# Fitting a minibinder to a DUF1801 protein

The surface this binder covers is made of strands and neighbouring loops, where aromatic and other hydrophobic side chains lie among polar groups and lysines. It belongs to a DUF1801 domain-containing protein from Flavobacteriales.

Target sequence: MHILHELILKIMPDAQLWFLDGKNNEGKIISNPNIGYGLLNLHYTGGKTKAFYQIGMSANTGGISLYIMGIKDKAYLAQTFARQLGKANVSGYCIHFKSLKDLNMTVLEEIIRFGSGPK

Starting binder, 73 residues: GRKIRRIYKKLRKLLKKAPNAGQKDIEMLDIFYKAFRKGYMGENVFLSMSKGYFSAIFDDPKDIKEFLRLVNQ

In silico complex, binder last:
Amino acid sequence: MHILHELILKIMPDAQLWFLDGKNNEGKIISNPNIGYGLLNLHYTGGKTKAFYQIGMSANTGGISLYIMGIKDKAYLAQTFARQLGKANVSGYCIHFKSLKDLNMTVLEEIIRFGSGPK
Amino acid sequence: GRKIRRIYKKLRKLLKKAPNAGQKDIEMLDIFYKAFRKGYMGENVFLSMSKGYFSAIFDDPKDIKEFLRLVNQ
């Protein structure tokens, strides 16, 4: 988590940070929070908008996940990067891996730069 | 599991009747649930992402209340 956080901030030094806490009804943290980076403007039907993050990061019992939310095409990550990324799983906008050591770090940086681009 | 499956089904129904939700929004919820089912997204992340992504989509107070009840579990 820490190394990946610093890598994201290196690529996105001016990014807005989001702390999406896993708090219960009493405000107590029940899991490690996920961290969001950057600003994506969601457009709902009927013209409403909502701010969200461009990139999310979380840890779970199976590893580390990145959520590349700024990608328009849900198949793009799998089609473009999955073969080159290393030992990782891709589902929609989510990249899941056990360790940064399993990844091609050049490809990972390309994915983060792509997800952080102008929207 | 079984808890998130129930929440997902109820959220999906709520989105289908929401005037501000389109097919792309339902599809996004399905994408989140698929990542959860595959083990790439934890239970708390599924809830927090669904809360953040859909929080402004509901106008009817009854729907807002139900949404918050579902995503704050």

The binder meets this surface with its second and third helices and nearby loops. All structures and binding effects here are computed, not measured. Every mutation is in the binder, and each mutant is compared with the baseline, the best design so far.

## The ends of the interface

Problem: Is the binder improved by glutamate 27 to serine with isoleucine 57 to tyrosine?

Solution: It appears not; predicted binding worsens greatly. In the baseline, Glu27 on helix 2 grazes target Lys74, and loop residue Ile57 rests on target Tyr44. The mutant cannot be placed reliably, so its contacts offer no explanation. Neither mutation is kept.

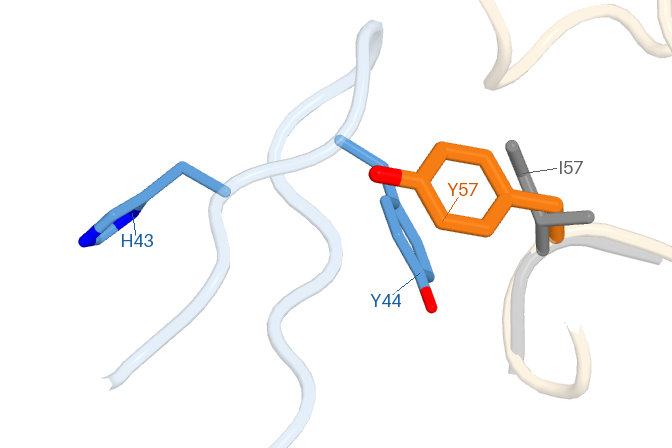
Isoleucine 57 to tyrosine, overlaid on the earlier pose near target His43 and Tyr44, with the old side chain gray, the new orange and target residues blue. Dashes in these pictures mark polar contacts in a single prediction; the text goes by what most predictions agree on, which may be fewer bonds.

Problem: How does isoleucine 31 to aspartate alter the interaction?

Solution: The predicted interaction is enhanced. On helix 2, Ile31 lies against target Lys74 and Tyr93. Aspartate gives up the tyrosine contact but forms a salt bridge with the lysine. Pairing these charges plausibly outweighs the losses, which include binder Ser48's hydrogen bond to target Asn34. Asp31 joins the baseline.

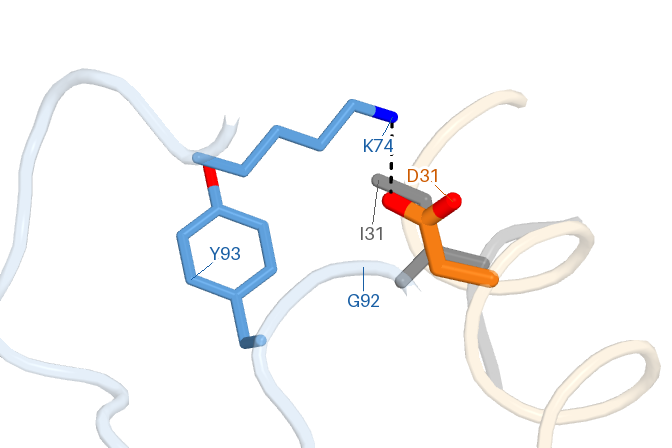
Isoleucine 31 to aspartate, beside target Lys74, Gly92 and Tyr93.

Problem: If valine 45 became glutamine and alanine 56 became valine, would binding suffer?

Solution: Yes, predicted binding would suffer badly. On helix 3, Gln45 retains valine's contact with target Tyr67 and adds a hydrogen bond to target Asn34. In the following loop, Val56 keeps alanine's contacts with target Tyr44, Lys48 and Lys50. These contacts do not explain the drop, and the pair is discarded.

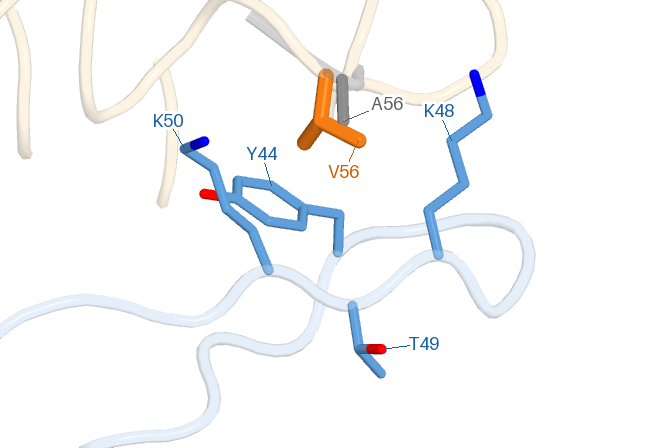
Alanine 56 to valine, among target Tyr44, Lys48, Thr49 and Lys50.

Problem: Is isoleucine 57 to tyrosine, alone, an upgrade over the baseline?

Solution: No, it is a predicted downgrade. Either side chain leans on target Tyr44, but binder Asn20 and Gly22 lose their backbone hydrogen bonds to target Thr45. The larger ring may disturb the fit of their loop. Ile57 stays.

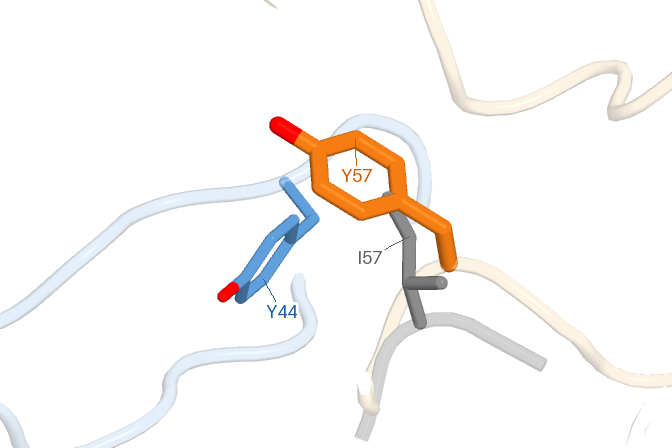
Isoleucine 57 to tyrosine, next to target Tyr44.

## The flanks of the helices

Problem: Does lysine 38 to isoleucine with valine 45 to threonine make binding better?

Solution: No, predicted binding stays about the same. Position 38 on helix 2 only brushes target Ser91 either way. Threonine, shaped much like valine, keeps the contact with target Tyr67 and adds a hydrogen bond to target Asn34, without evident net benefit. The baseline stands.

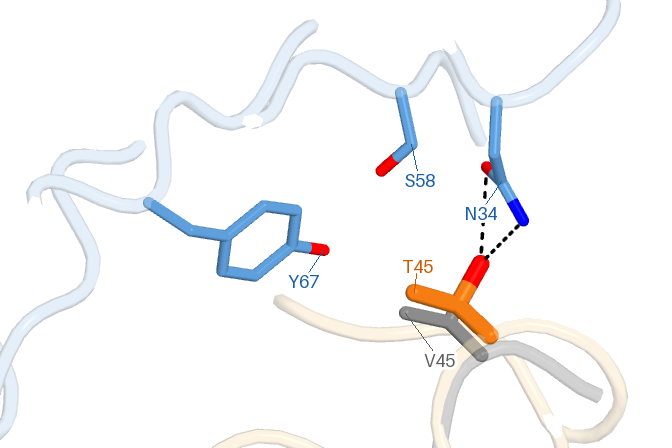
Valine 45 to threonine, with target Asn34, Ser58 and Tyr67.

Problem: Is the binder improved by phenylalanine 54 to tyrosine?

Solution: It appears not; predicted binding hardly changes. Both rings at this helix 3 position only skim target Tyr44, so the hydroxyl probably has little to do. Although binder Asn20 and Lys24 gain contacts, Phe54 stays.

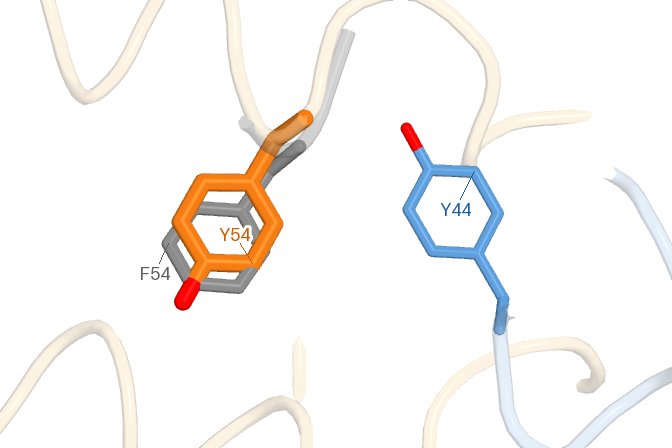
Phenylalanine 54 to tyrosine, near target Tyr44.

## The loop between helices 2 and 3

Problem: What does tyrosine 40 to glutamine do to the interaction?

Solution: The modelled interaction is greatly diminished. Tyr40 spreads across target Asn89, Ser91, Cys94 and His96, while its backbone bonds to target Ser65. Glutamine adds hydrogen bonds to target Tyr67 and Ser91 but packs only against Cys94 and His96. The added bonds seemingly cannot replace a broad nonpolar surface, and tyrosine stays.

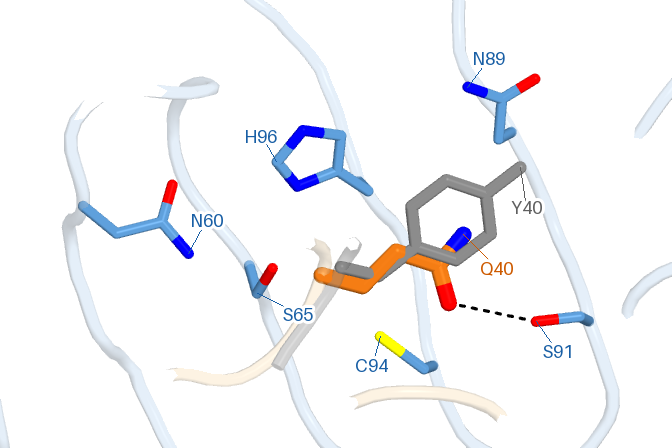
Tyrosine 40 to glutamine, facing target Asn89, Ser91, Cys94 and His96.

Problem: If tyrosine 40 were changed to histidine, would binding suffer?

Solution: Yes, it is predicted to suffer severely. Histidine's backbone bonds to target Ser65 and Tyr67, and its ring still meets target Asn89 and His96, though no longer Ser91 or Cys94. Its greater polarity may suit this patch poorly. The mutant is dropped.

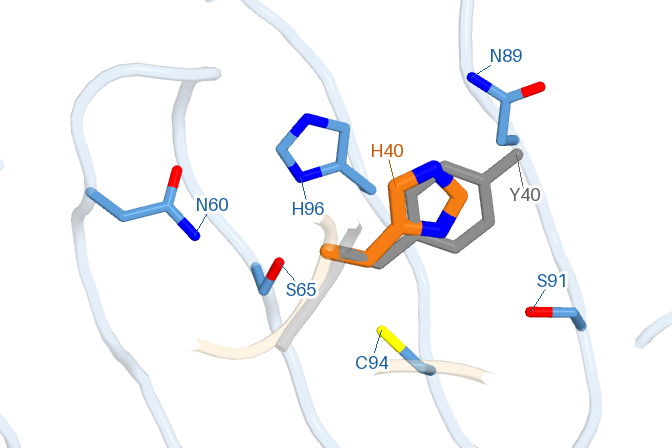
Tyrosine 40 to histidine, with target Ser65, Asn89, Ser91, Cys94 and His96.

Problem: Is tyrosine 40 to tryptophan an upgrade?

Solution: No, it is a computed downgrade, though milder than glutamine or histidine. Tryptophan preserves tyrosine's contacts, and binder Gly39 gains a backbone hydrogen bond to target Asn60. The contacts reveal no cause, although the double ring may fit awkwardly. Tyr40 remains.

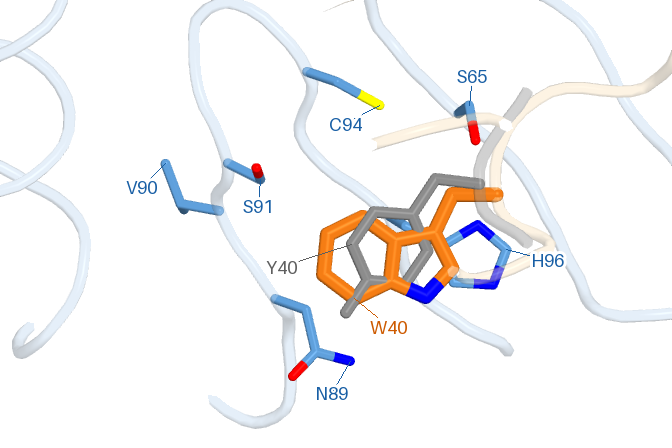
Tyrosine 40 to tryptophan, with target Asn89, Val90, Ser91, Cys94 and His96.

## The hydrophobic centre and its margins

Problem: Does glycine 52 to tryptophan with tyrosine 53 to phenylalanine strengthen binding?

Solution: No, expected binding is much the same. On helix 3, Gly52 scarcely reaches target Lys50 and Phe52, whereas tryptophan settles against target Leu20 and Phe52. Phe53 preserves tyrosine's packing with target Leu42, Phe52 and Met69 and its backbone bond to target Tyr44. Binder Met49 loses contacts, perhaps offsetting the gains. Neither mutation is kept.

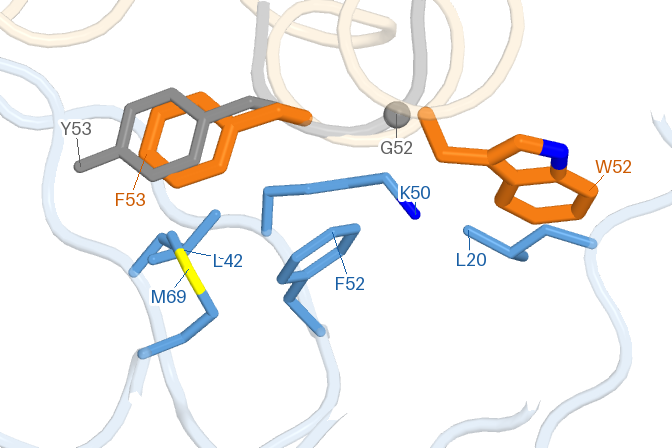
Glycine 52 to tryptophan and tyrosine 53 to phenylalanine, among target Leu20, Leu42, Lys50, Phe52 and Met69.

Problem: Is the binder improved by alanine 35 to leucine?

Solution: It appears so; predicted binding strengthens. From helix 2, alanine reaches only target Cys94, while leucine also meets target Tyr67 and Tyr93, probably filling spare hydrophobic space. Binder Asp31 and Phe32 also engage target Tyr93, and binder Lys38 bonds to target Ser91, although some packing on target Met69 disappears. Leu35 joins the baseline.

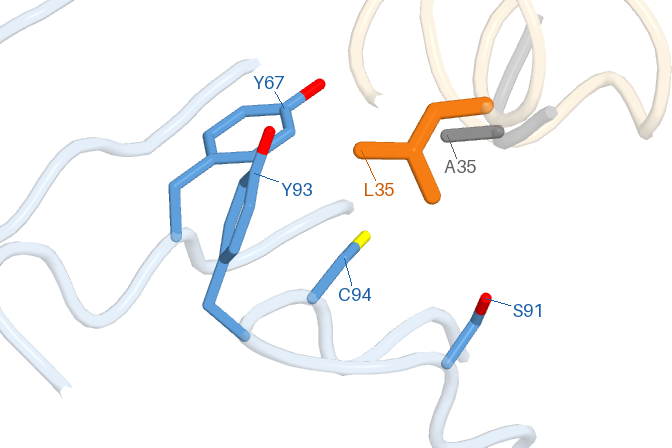
Alanine 35 to leucine, beside target Tyr67, Ser91, Tyr93 and Cys94.

Problem: How does tyrosine 53 to methionine alter the interaction?

Solution: The predicted interaction is sharply diminished. Methionine touches target Tyr44 but loses the backbone bond to it, along with the ring's packing against target Leu42, Phe52 and Met69. Helix 2 also loses contacts with target Tyr93. A flexible chain apparently cannot anchor the binder here as a ring does, so tyrosine stays.

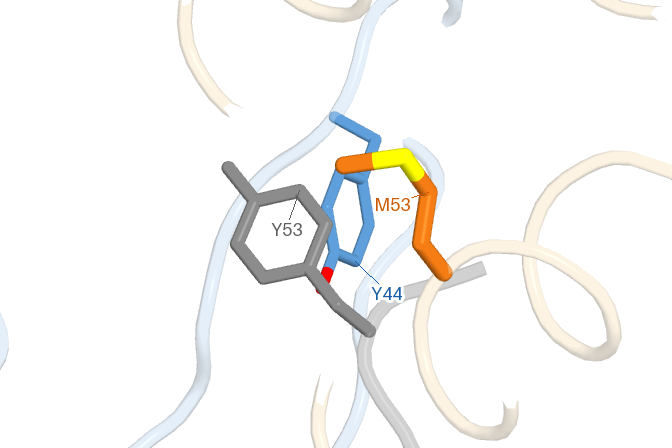
Tyrosine 53 to methionine near target Tyr44, with the old binder overlaid on the new pose.

Problem: If phenylalanine 54 to tyrosine were made in the present baseline, would binding suffer?

Solution: No, it is expected to hold steady. The position remains at the fringe of target Tyr44 with either ring, and new packing by binder Asp25 and Val45 brings no clear advantage. Phe54 is retained.

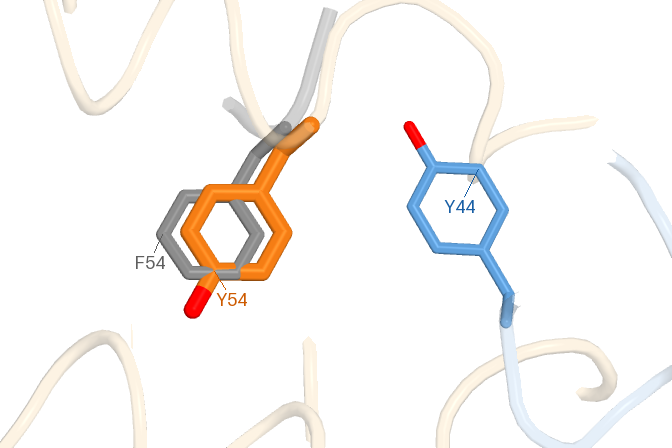
Phenylalanine 54 to tyrosine, alongside target Tyr44.

Problem: Is phenylalanine 32 to methionine an upgrade?

Solution: No, it is a sideways move in the prediction. Phe32 on helix 2 rests against target Tyr93, which methionine hardly reaches. This suggests that the ring contact contributes little. The baseline is unchanged.

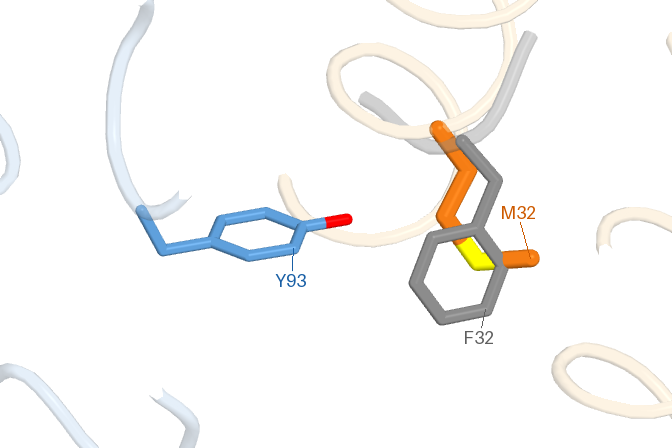
Phenylalanine 32 to methionine, near target Tyr93.

Problem: Does methionine 28 to lysine make the binder bind better?

Solution: No, it is predicted to bind worse. Both side chains reach from helix 2 to target Tyr93, while binder Ser48 loses its bond to target Asn34. A charge may be costly in a place suited to nonpolar packing. Met28 stays.

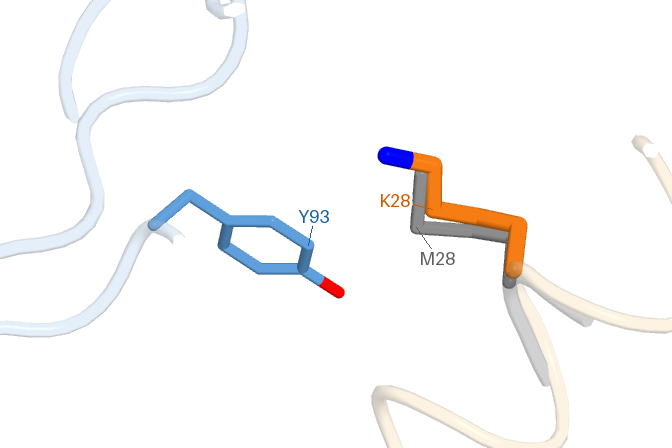
Methionine 28 to lysine, beside target Tyr93.

## Helix 3 and its adjoining loops

Problem: Is the binder improved by methionine 41 to isoleucine with glycine 42 to tyrosine?

Solution: It appears not; modelled binding worsens. Ile41 keeps methionine's contact with target Tyr67. Tyr42 presses on target Asn60, which glycine only grazes, and bonds to target Thr61. However, binder Tyr40 and Val45 lose contact with target Tyr67, and binder Met49 with target Met69. Either mutation could strain the loop, and both are dropped.

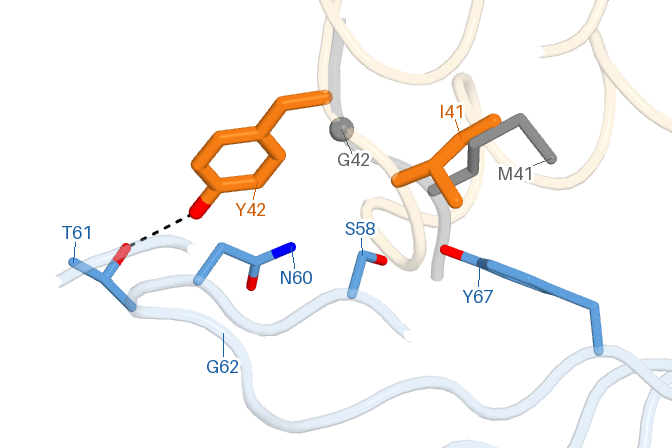
Methionine 41 to isoleucine and glycine 42 to tyrosine, with target Ser58, Asn60, Thr61 and Tyr67.

Problem: How does glycine 52 to alanine with phenylalanine 58 to leucine affect the interaction?

Solution: The computed interaction is enhanced. Alanine's methyl group meets target Leu20 and Phe52 where glycine makes little contact, and may also steady helix 3. Loop position 58 remains marginal to target Lys48, while binder Asn20 and Asp25 gain contacts. The credit cannot be divided between the mutations, and both join the baseline.

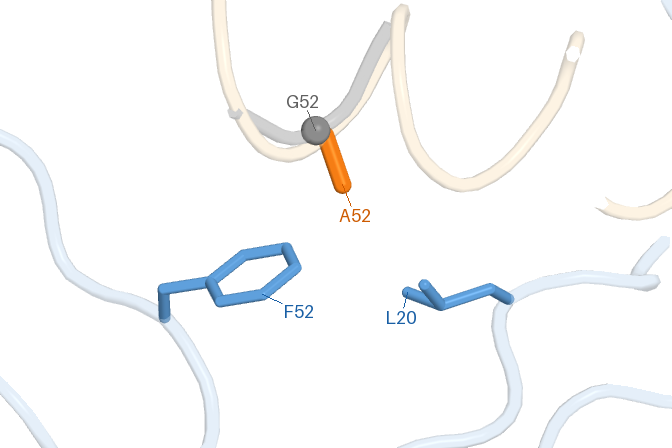
Glycine 52 to alanine, next to target Leu20 and Phe52.

Problem: If tyrosine 40 were changed to leucine, would binding suffer?

Solution: No, predicted binding would hold steady. Leucine keeps the backbone bonds to target Ser65 and Tyr67 and the packing against target Asn89 and His96, but loses Ser91 and Cys94. Histidine makes the same contacts on an earlier baseline and fares far worse, so hydrophobic character may matter more than a ring. Tyr40 is retained.

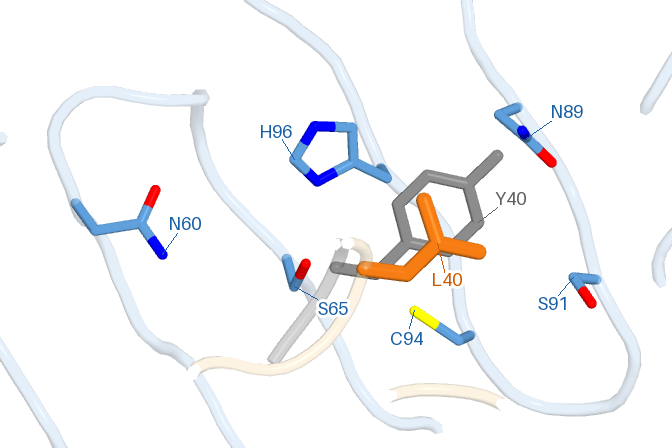
Tyrosine 40 to leucine, with target Ser65, Asn89, Ser91, Cys94 and His96.

## The whole interface

The best design carries Asp31, Leu35, Ala52 and Leu58, and is predicted to bind far better than the starting binder, with a confidently modelled interface.

Final sequence: GRKIRRIYKKLRKLLKKAPNAGQKDIEMLDDFYKLFRKGYMGENVFLSMSKAYFSAILDDPKDIKEFLRLVNQ

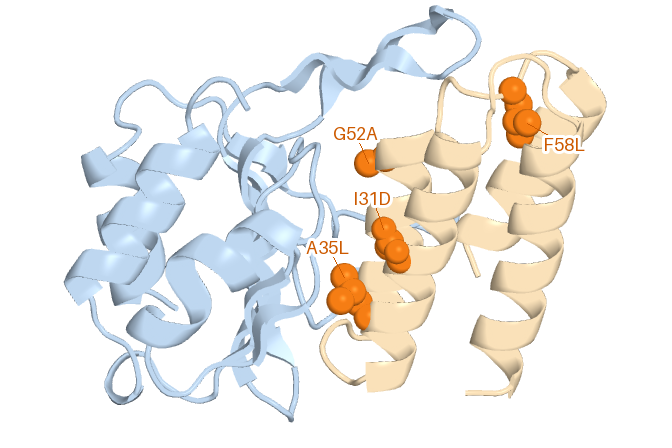
The final complex, with the target pale blue, the binder pale orange and side chains that differ from the start as orange spheres.

On helix 2, the predictions favor aspartate at 31 opposite target Lys74, leucine at 35 against target Tyr67, Tyr93 and Cys94, and methionine over lysine at 28. On helix 3, they favor an aromatic ring at 53 against target Leu42, Phe52 and Met69. Alanine at 52 and leucine at 58 are supported as a pair.

In the loops, position 40 does best with tyrosine or leucine over target Asn89 and His96, and position 57 with isoleucine against target Tyr44. Positions 32 and 54 tolerate the conservative changes tried.

The predictions discourage glutamine, histidine or tryptophan at 40, methionine at 53 and tyrosine at 57, as well as the pairs Gln45 with Val56 and Ile41 with Tyr42. Overall, they favor matched charge and well-sized hydrophobic side chains, while an extra hydrogen bond is no assurance of a gain.